# Side-chain swaps in a nanobody against a phage tail assembly protein

The target is a phage tail assembly protein: MEFKTKSGKKVVFKDVSIDEKDMLLDSTEYTYKEDGKTIDSLVMANSTITKWIRTGLDGDTSDEFLKTLSMGDRTDIFLALQEYILVGEEKASK

The starting nanobody, numbered sequentially along its chain: QVQLVESGGGLVQPGRSLRLSCAASGYTISNRTLAWYRQAPGKQRELVASILPLGYTLYADSVKGRFTISRDNGKNTVYLQMNSLKPEDTAVYYCNVKIGDYWGQGTQVTVSS

Computed backbone of the complex, before any changes:
């Protein structure tokens, strides 16, 4: 799926494998509600954002490319990838 | 077509609360990524909070502990509960859908004594 950030950067989301999805979930830190079991929020660490981007993008994911992305661009891509990877948006191939 | 309509803004005194609503049409919000942004005069638009699939949320540091994002799938609506409001929270608040990049027209929040 093609995605465009607010600054106009264009990237393509790939369909990740089940193993890639599990790796992303296992490596992502969460805060928990008072019961210690129910997830409250996701901790947005820079390394976590980068891992989601490298795993979820098709094409160039080199350091050189990622350095062209602002923090706003990386945040846009990361937030959209949460939906695309975890739920699977209806794909353009429909 | 996708439409997002924000409501619930207004003029309030510091320390008070407001609840913003973002009603979506033409787009089902369940298990989608939606966000609240705000833009103060002379400043760039900034992320305030996002609600992610599977019930995950995240917040800007400046609002953490005071603001709560939530979703009512039955009403196809996202909320932003804003408690302990400060003058620096004064901005136009925008609802955004990440995939598709749809925006509402915004609702003004003014916190002033």
């Amino acid at each position: 799926m093609e995605f465009k950030t607010k600054s106009g950067k264009k990237v393509v989301f790939k369909d990740v494998s089940i193993d890639e999805k599990d790796m992303l979930l296992d490596s992502t830190e969460y805060t928990y509600k008072e019961d210690g079991k129910t997830i409250d929020s996701l901790v947005m660490a820079n390394s976590t954002i980068t891992k989601w981007i490298r795993t979820g993008l098709d094409g160039d994911t080199s350091d050189e490319f990622l350095k062209t992305l602002s923090m706003g661009d990386r945040t846009d891509i990361f937030l959209a990838l949460q939906e695309y990877i975890l739920v699977g948006e209806e794909k353009a191939s429909k | 077509q996708v439409q997002l309509v924000e409501s619930g803004g207004g003029l309030v005194q510091p320390g008070r609360s407001l609840r913003l609503s973002c009603a979506a049409s033409g787009y089902t919000i369940s298990n989608r990524t939606l966000a609240w942004y705000r833009q103060a005069p002379g400043k760039q638009r900034e992320l305030v909070a996002s609600i992610l699939p599977l019930g995950y949320t995240l917040y800007a540091d400046s609002v953490k502990g005071r603001f709560t994002i939530s979703r009512d799938n039955g009403k196809n609506t996202v909320y932003l509960q804003m408690n302990s409001l400060k003058p620096e929270d004064t901005a136009v608040y925008y609802c955004n859908v990440k995939i598709g990049d749809y925006w509402g027209q915004g609702t003004q929040v003014t916190v002033s004594s």

Every structure and verdict here is computed, and none has been checked by experiment.

## Histidine in place of Thr33

Q: Is binding impaired by this swap in the nanobody's CDR1?

A: Yes, the prediction is impaired binding. Thr33 rests against target Leu79 and hydrogen-bonds to its backbone, while its own backbone bonds to target Glu83. With histidine, no reliable pose emerges. The ring may be too bulky so close to the target helix. The starting design remains the baseline.

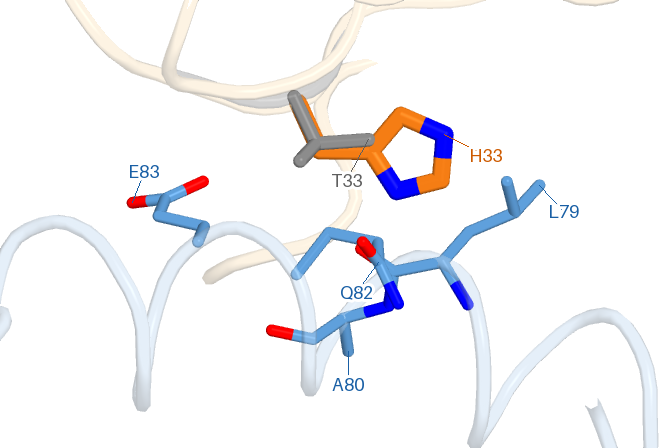
Histidine (new, orange) in place of Thr33 (old, gray), overlaid on the earlier pose beside target Leu79 and Glu83 (blue). In every panel, a dashed line is a polar contact in that particular model; some don't hold up in repeat predictions, and the text doesn't count them.

## Tryptophan in place of Tyr56, methionine in place of Lys98, glutamine in place of Asp101

Q: In which direction do these swaps push binding?

A: Upward, by prediction. Trp56 keeps tyrosine's contacts with target Tyr30 and Ile39. In CDR3, Met98 gives up a salt bridge to target Asp76 but lies against Asp76, Leu79, Ala80 and now Phe3. Gln101 grazes the target from Phe3 to Lys6, where aspartate had no lasting contact. Extra nonpolar burial may outweigh the lost charge pair, though no swap is isolated. All three enter the baseline.

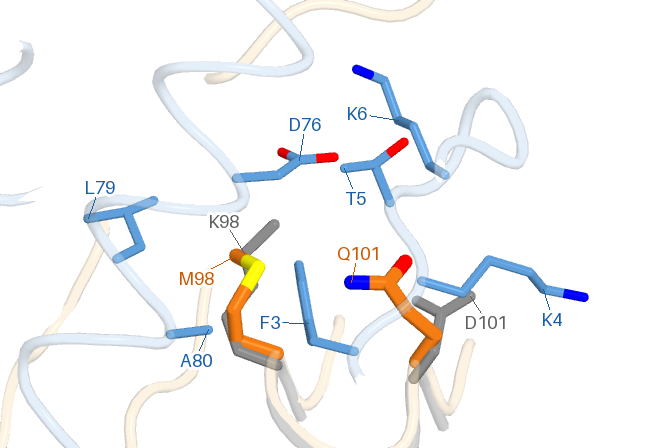
Methionine in place of Lys98 and glutamine in place of Asp101, near target Phe3, Lys6 and Asp76.

## Serine in place of Arg32, isoleucine in place of Thr33, tyrosine in place of Trp56

Q: Which bin fits this trio: stronger binder, weaker binder, or no change?

A: A much weaker predicted binder, so the baseline stands. The variant has no dependable pose. Serine cannot reproduce Arg32's salt bridge to target Glu83, isoleucine lacks Thr33's hydroxyl, and tyrosine offers target Tyr30 and Ile39 a smaller ring. Any of these could contribute.

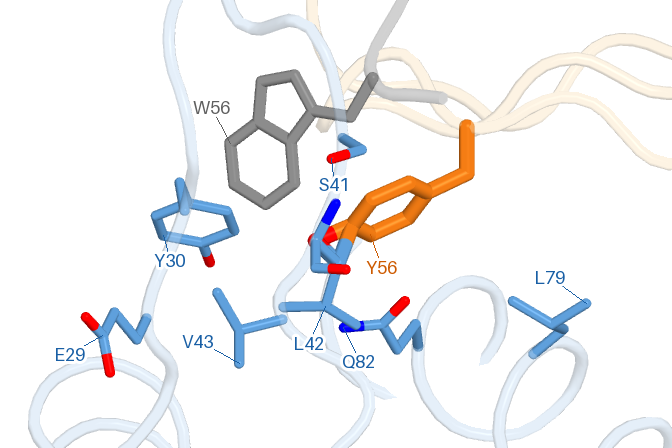
Tyrosine in place of Trp56, with target Tyr30, Ser41 and Leu42.

## Proline in place of Ile99

Q: Is this CDR3 swap favourable or unfavourable for binding?

A: Strongly unfavourable in the model, and it is dropped. Ile99 nestles among target Met1, Ala80, Glu83 and Tyr84, whereas the proline variant cannot be placed with confidence. Proline reaches less far and restricts the backbone, so it may both vacate this patch and distort the loop.

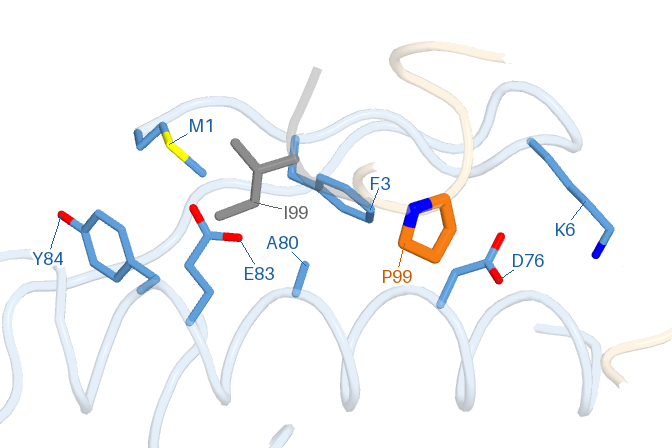
Proline in place of Ile99, overlaid on the earlier pose near target Met1, Ala80 and Tyr84.

## Phenylalanine in place of Thr33, tyrosine in place of both Trp56 and Leu58

Q: Is binding impaired by these aromatic swaps?

A: Yes, predicted binding is badly impaired, and the baseline holds. Previously Thr33 met target Leu79, Trp56 met target Tyr30 and Ile39, and Leu58 met target Met44. The new arrangement is too uncertain to read. Crowding at position 33 would echo the histidine step, but either tyrosine may share the blame.

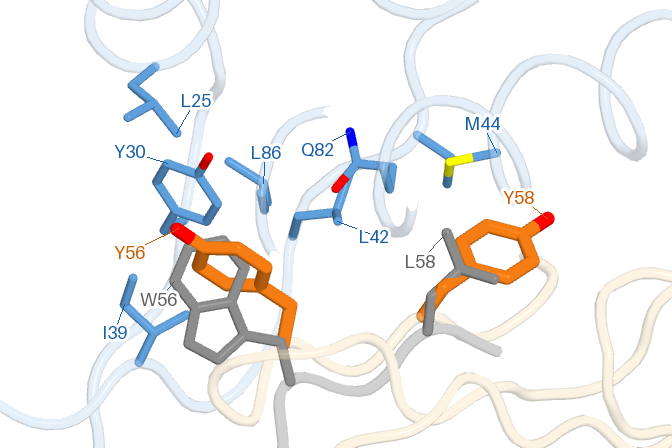
Tyrosines in place of Trp56 and Leu58, with target Tyr30, Ile39 and Met44.

## Methionine in place of Ile99

Q: In which direction does this swap push binding?

A: Nowhere; the prediction stays about level. Met99 keeps isoleucine's partners and also reaches target Phe13, but the binder's neighbouring Met98 loses target Phe3. Gain and loss may cancel. The baseline keeps isoleucine.

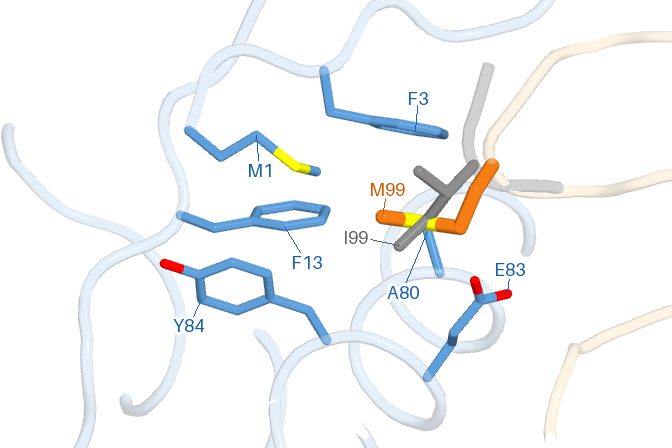
Methionine in place of Ile99, among target Met1, Phe3, Phe13 and Tyr84.

## Tryptophan in place of Leu58, leucine in place of Met98

Q: How would you sort this pair: stronger binder, weaker binder, or no change?

A: Weaker binder, as computed, and neither swap is kept. Leu58 leaned on target Met44, and Met98 lay along target Phe3, Asp76, Leu79 and Ala80. With no trustworthy new pose, we can only suspect that tryptophan is too large, or that branched leucine fits less easily than flexible methionine.

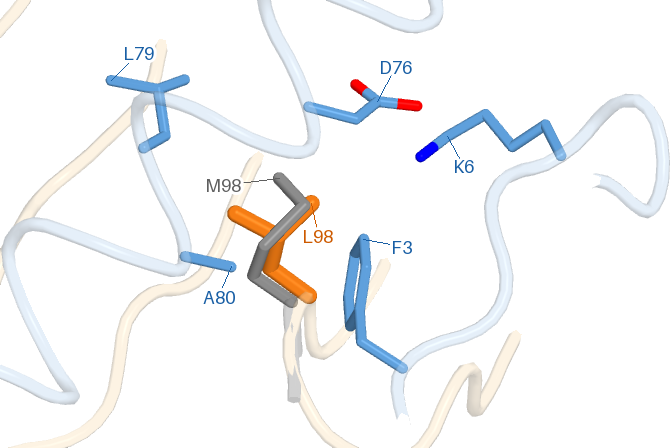
Leucine in place of Met98, beside target Asp76, Leu79 and Ala80.

## Leucine in place of Thr33, phenylalanine in place of Trp56

Q: Are these swaps favourable or unfavourable for binding?

A: Very unfavourable, by prediction, leaving the baseline unchanged. The model settles on no convincing complex. Leucine adds length and removes the hydroxyl that bonded to target Leu79, while phenylalanine shrinks the ring facing target Tyr30 and Ile39. This step cannot separate their effects.

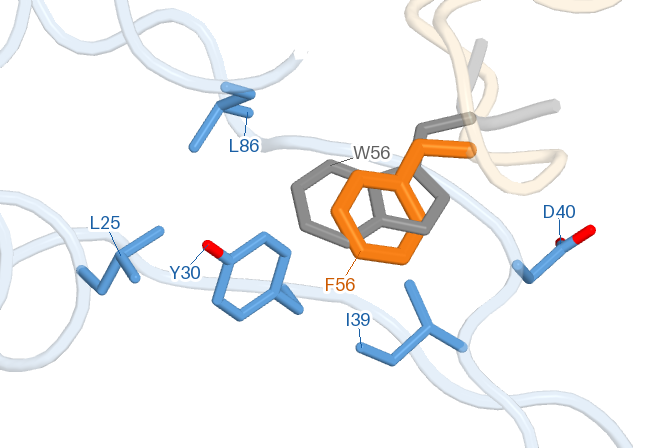
Phenylalanine in place of Trp56, with target Leu25, Tyr30 and Ile39.

## Histidine in place of Thr57, isoleucine in place of Leu58

Q: Is binding impaired by these CDR2 swaps?

A: Not at all; predicted binding is enhanced. Binder position 57 pairs with a target strand through backbone hydrogen bonds to Asp40 and Leu42. Histidine preserves that pairing, trades a hydrogen bond to target Ser41 for one to Asp40, and rests against Ser41. Ile58 keeps target Met44 and adds Leu42, while framework Leu47 also reaches Met44. The pair seems to seat CDR2 more snugly, and both join the baseline.

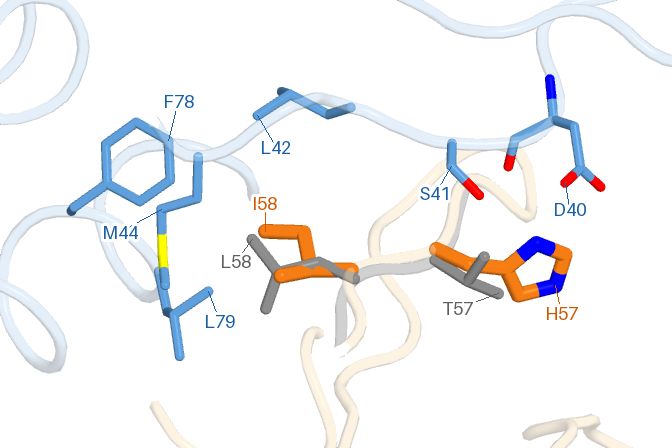
Histidine in place of Thr57 and isoleucine in place of Leu58, along target Asp40, Ser41, Leu42 and Met44.

## Serine in place of Thr33, isoleucine in place of Leu52

Q: In which direction does this pair push binding?

A: Sharply downward in the model, so both are discarded. Ser33 retains the backbone bond to target Glu83 but loses both the packing and the hydrogen bond with Leu79. Ile52 touches target Leu42 and Gln82 just as leucine did, and binder Met98 slips off target Phe3. Threonine's methyl group may be what anchors position 33, although a cost from Ile52 cannot be excluded.

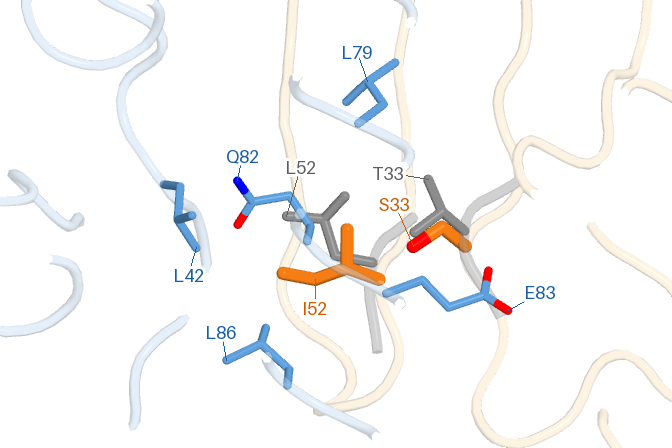
Serine in place of Thr33 and isoleucine in place of Leu52, near target Leu42, Leu79 and Glu83.

## Methionine in place of Ile99, with His57 and Ile58 present

Q: On this baseline, where does the swap belong: stronger binder, weaker binder, or no change?

A: Stronger binder, as predicted, and it is carried forward. Here Ile99 contacts only target Met1, Ala80 and Glu83; methionine adds Phe13 and Tyr84, though binder Ser50 loses its packing against target Leu79. Earlier, isoleucine already reached Tyr84, so methionine may now have more to add. A swap's value can depend on its background.

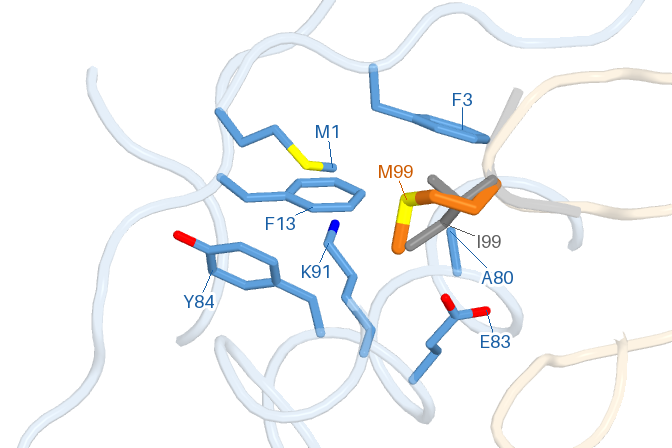
Methionine in place of Ile99, with target Phe13, Ala80, Glu83 and Tyr84.

## Valine in place of Thr33, methionine in place of Leu34

Q: Is this CDR1 pair favourable or unfavourable for binding?

A: Favourable, by computation, and both enter the baseline. Val33 forfeits the hydroxyl's bond to target Leu79, but presses against Leu79, Gln82 and Glu83 and keeps the backbone bond to Glu83. Valine is nearly threonine's shape, suggesting that fit matters more here than the hydroxyl. Position 34 has no lasting target contact before or after, yet could act indirectly.

Elsewhere, binder Pro53 gains target Leu86 and binder Trp56 gains target Leu42, while framework Tyr37 and Arg45 release target Asp76 and Lys6, respectively.

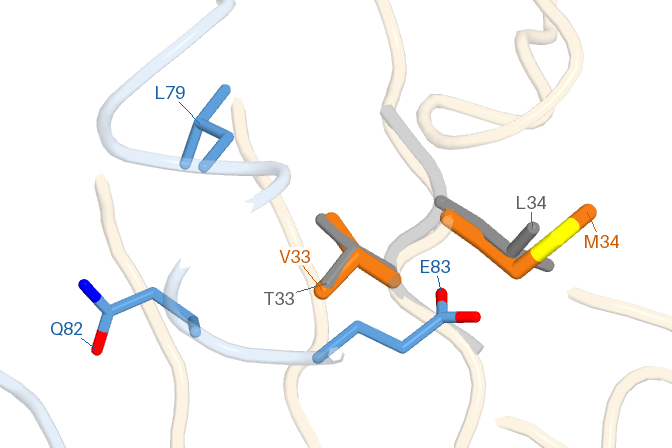
Valine in place of Thr33 and methionine in place of Leu34, with target Leu79, Gln82 and Glu83.

## Alanine in place of Leu54, phenylalanine in place of Met98, arginine in place of Gln101

Q: Is binding impaired by this trio?

A: Yes, severely in the prediction, and the baseline stays. No secure pose is found. Leu54 had no persistent contact to lose. A rigid ring may not fit where Met98 followed target Asp76, Leu79 and Ala80. Gln101 lay against target Thr5 and Lys6, where arginine could meet charge repulsion.

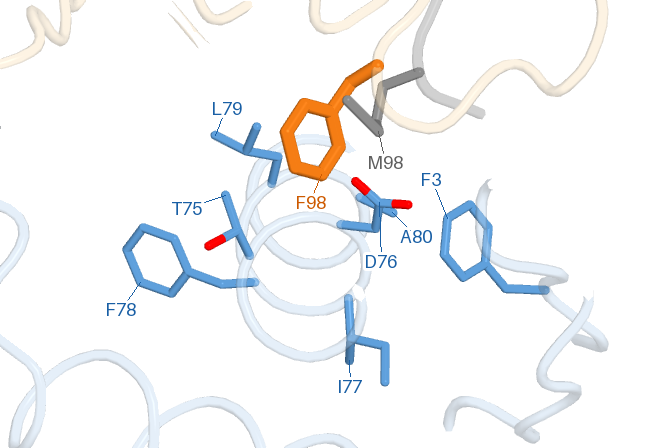
Phenylalanine in place of Met98, overlaid on the earlier pose beside target Asp76, Leu79 and Ala80.

## Glycine in place of Ser50, asparagine in place of Pro53

Q: Which way do these swaps push binding?

A: Downward, as modelled, so neither is kept. Gly50 loses only a glancing contact with target Leu79. Pro53 sat against target Gln82, Glu83, Leu86 and Val87, which asparagine merely brushes. Binder Arg32, Trp56 and Gln101 also shed some packing, despite new framework contacts. A polar side chain probably suits this partly greasy surface poorly, though glycine's flexibility may contribute.

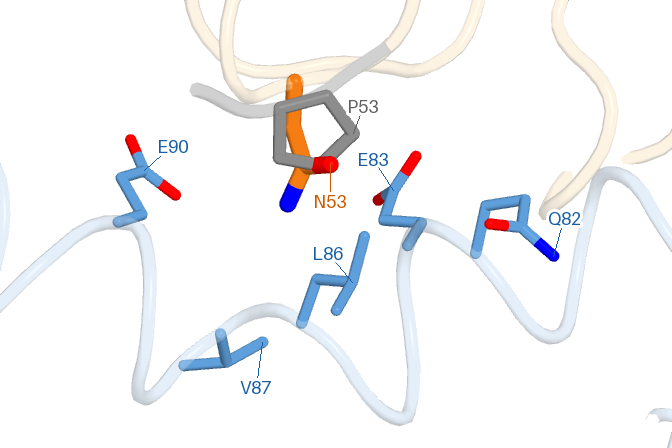
Asparagine in place of Pro53, facing target Gln82, Glu83, Leu86 and Val87.

## Phenylalanine in place of Trp56

Q: Which bin takes this swap alone: stronger binder, weaker binder, or no change?

A: A far weaker binder is predicted, so tryptophan stays. Trp56 now spans target Leu25, Tyr30, Ile39, Leu42 and Leu86, whereas phenylalanine holds only Ile39. A new contact between binder Tyr59 and target Ser41 does not compensate. This broad hydrophobic pocket appears to need the larger indole ring.

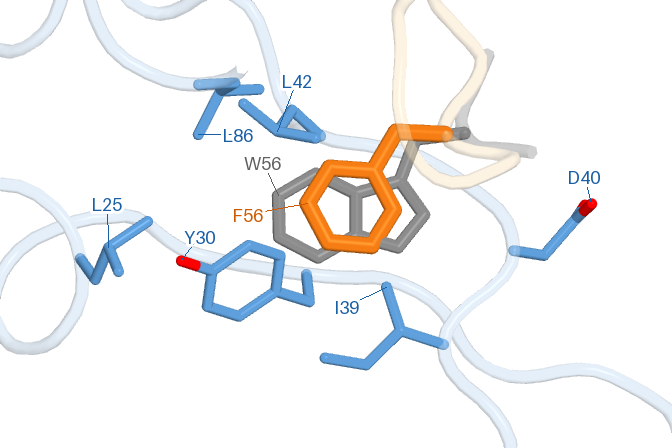
Phenylalanine in place of Trp56, among target Leu25, Tyr30, Ile39, Leu42 and Leu86.

## Asparagine in place of Tyr59

Q: Is this swap favourable or unfavourable for binding?

A: Unfavourable, by prediction, and the baseline keeps tyrosine. Tyr59 only skims target Ser41, and asparagine makes no stable contact. Meanwhile, binder Ser50 and His57 gain packing against target Leu79 and Asp40, respectively. The contacts do not explain this result.

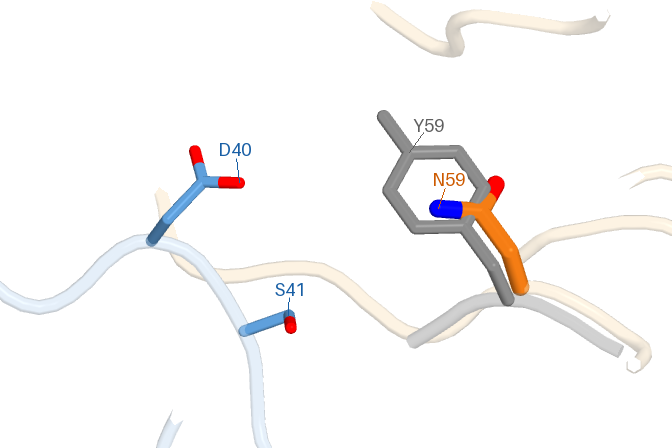
Asparagine in place of Tyr59, near target Asp40 and Ser41.

## Serine in place of Arg32, isoleucine in place of His57, histidine in place of Met98

Q: Is binding impaired by these swaps?

A: Yes, computed binding is greatly impaired, and none is adopted. The pose is unresolved. Serine removes the salt bridge to target Glu83, isoleucine's side chain cannot hydrogen-bond to target Asp40, and histidine puts a polar ring where methionine met target Leu79 and Ala80. Each is a plausible cost.

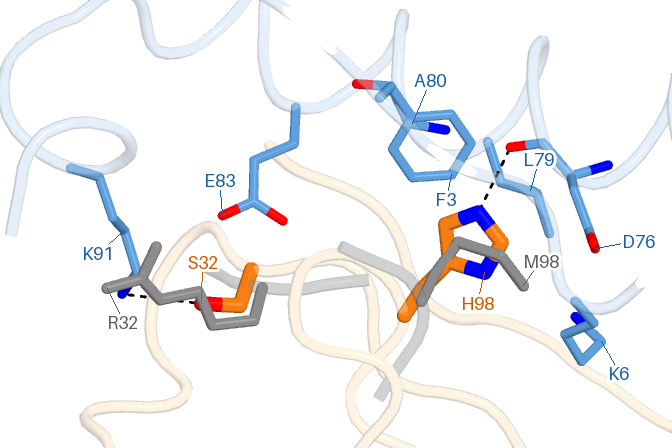
Histidine in place of Met98 and serine in place of Arg32, with target Asp76, Leu79 and Glu83.

## What this target wants from a binder

The best design is the last baseline: QVQLVESGGGLVQPGRSLRLSCAASGYTISNRVMAWYRQAPGKQRELVASILPLGWHIYADSVKGRFTISRDNGKNTVYLQMNSLKPEDTAVYYCNVMMGQYWGQGTQVTVSS

It carries Val33, Met34, Trp56, His57, Ile58, Met98, Met99 and Gln101. Its interface is confidently modelled, and its predicted binding is far better than the start's.

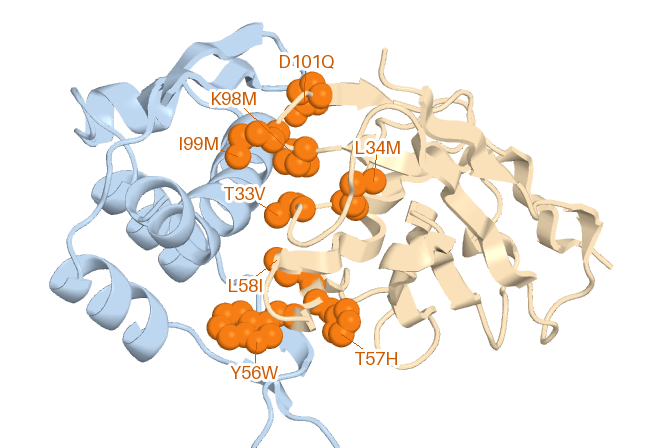
The final complex, with the target pale blue, the binder pale orange and the changed side chains as orange spheres.

Along the target helix from Asp76 to Val87, the predictions favour a small, beta-branched side chain at binder position 33, proline at 53 and flexible methionine at 98. Methionine at 99 reaches target Phe13, with a benefit that depends on background. Arg32 supplies a salt bridge to target Glu83, though its worth is never isolated.

Around the target strand, they favour tryptophan at binder position 56 to fill the hydrophobic pocket, together with backbone pairing and a hydrogen-bonding histidine at 57, and an aliphatic residue at 58 against target Met44.

Single swaps argue against histidine at 33, phenylalanine at 56, asparagine at 59 and proline at 99. Combined swaps caution, less conclusively, against serine or bulky residues at 33, asparagine at 53, rings at 58 or 98, and removing the charge at 32.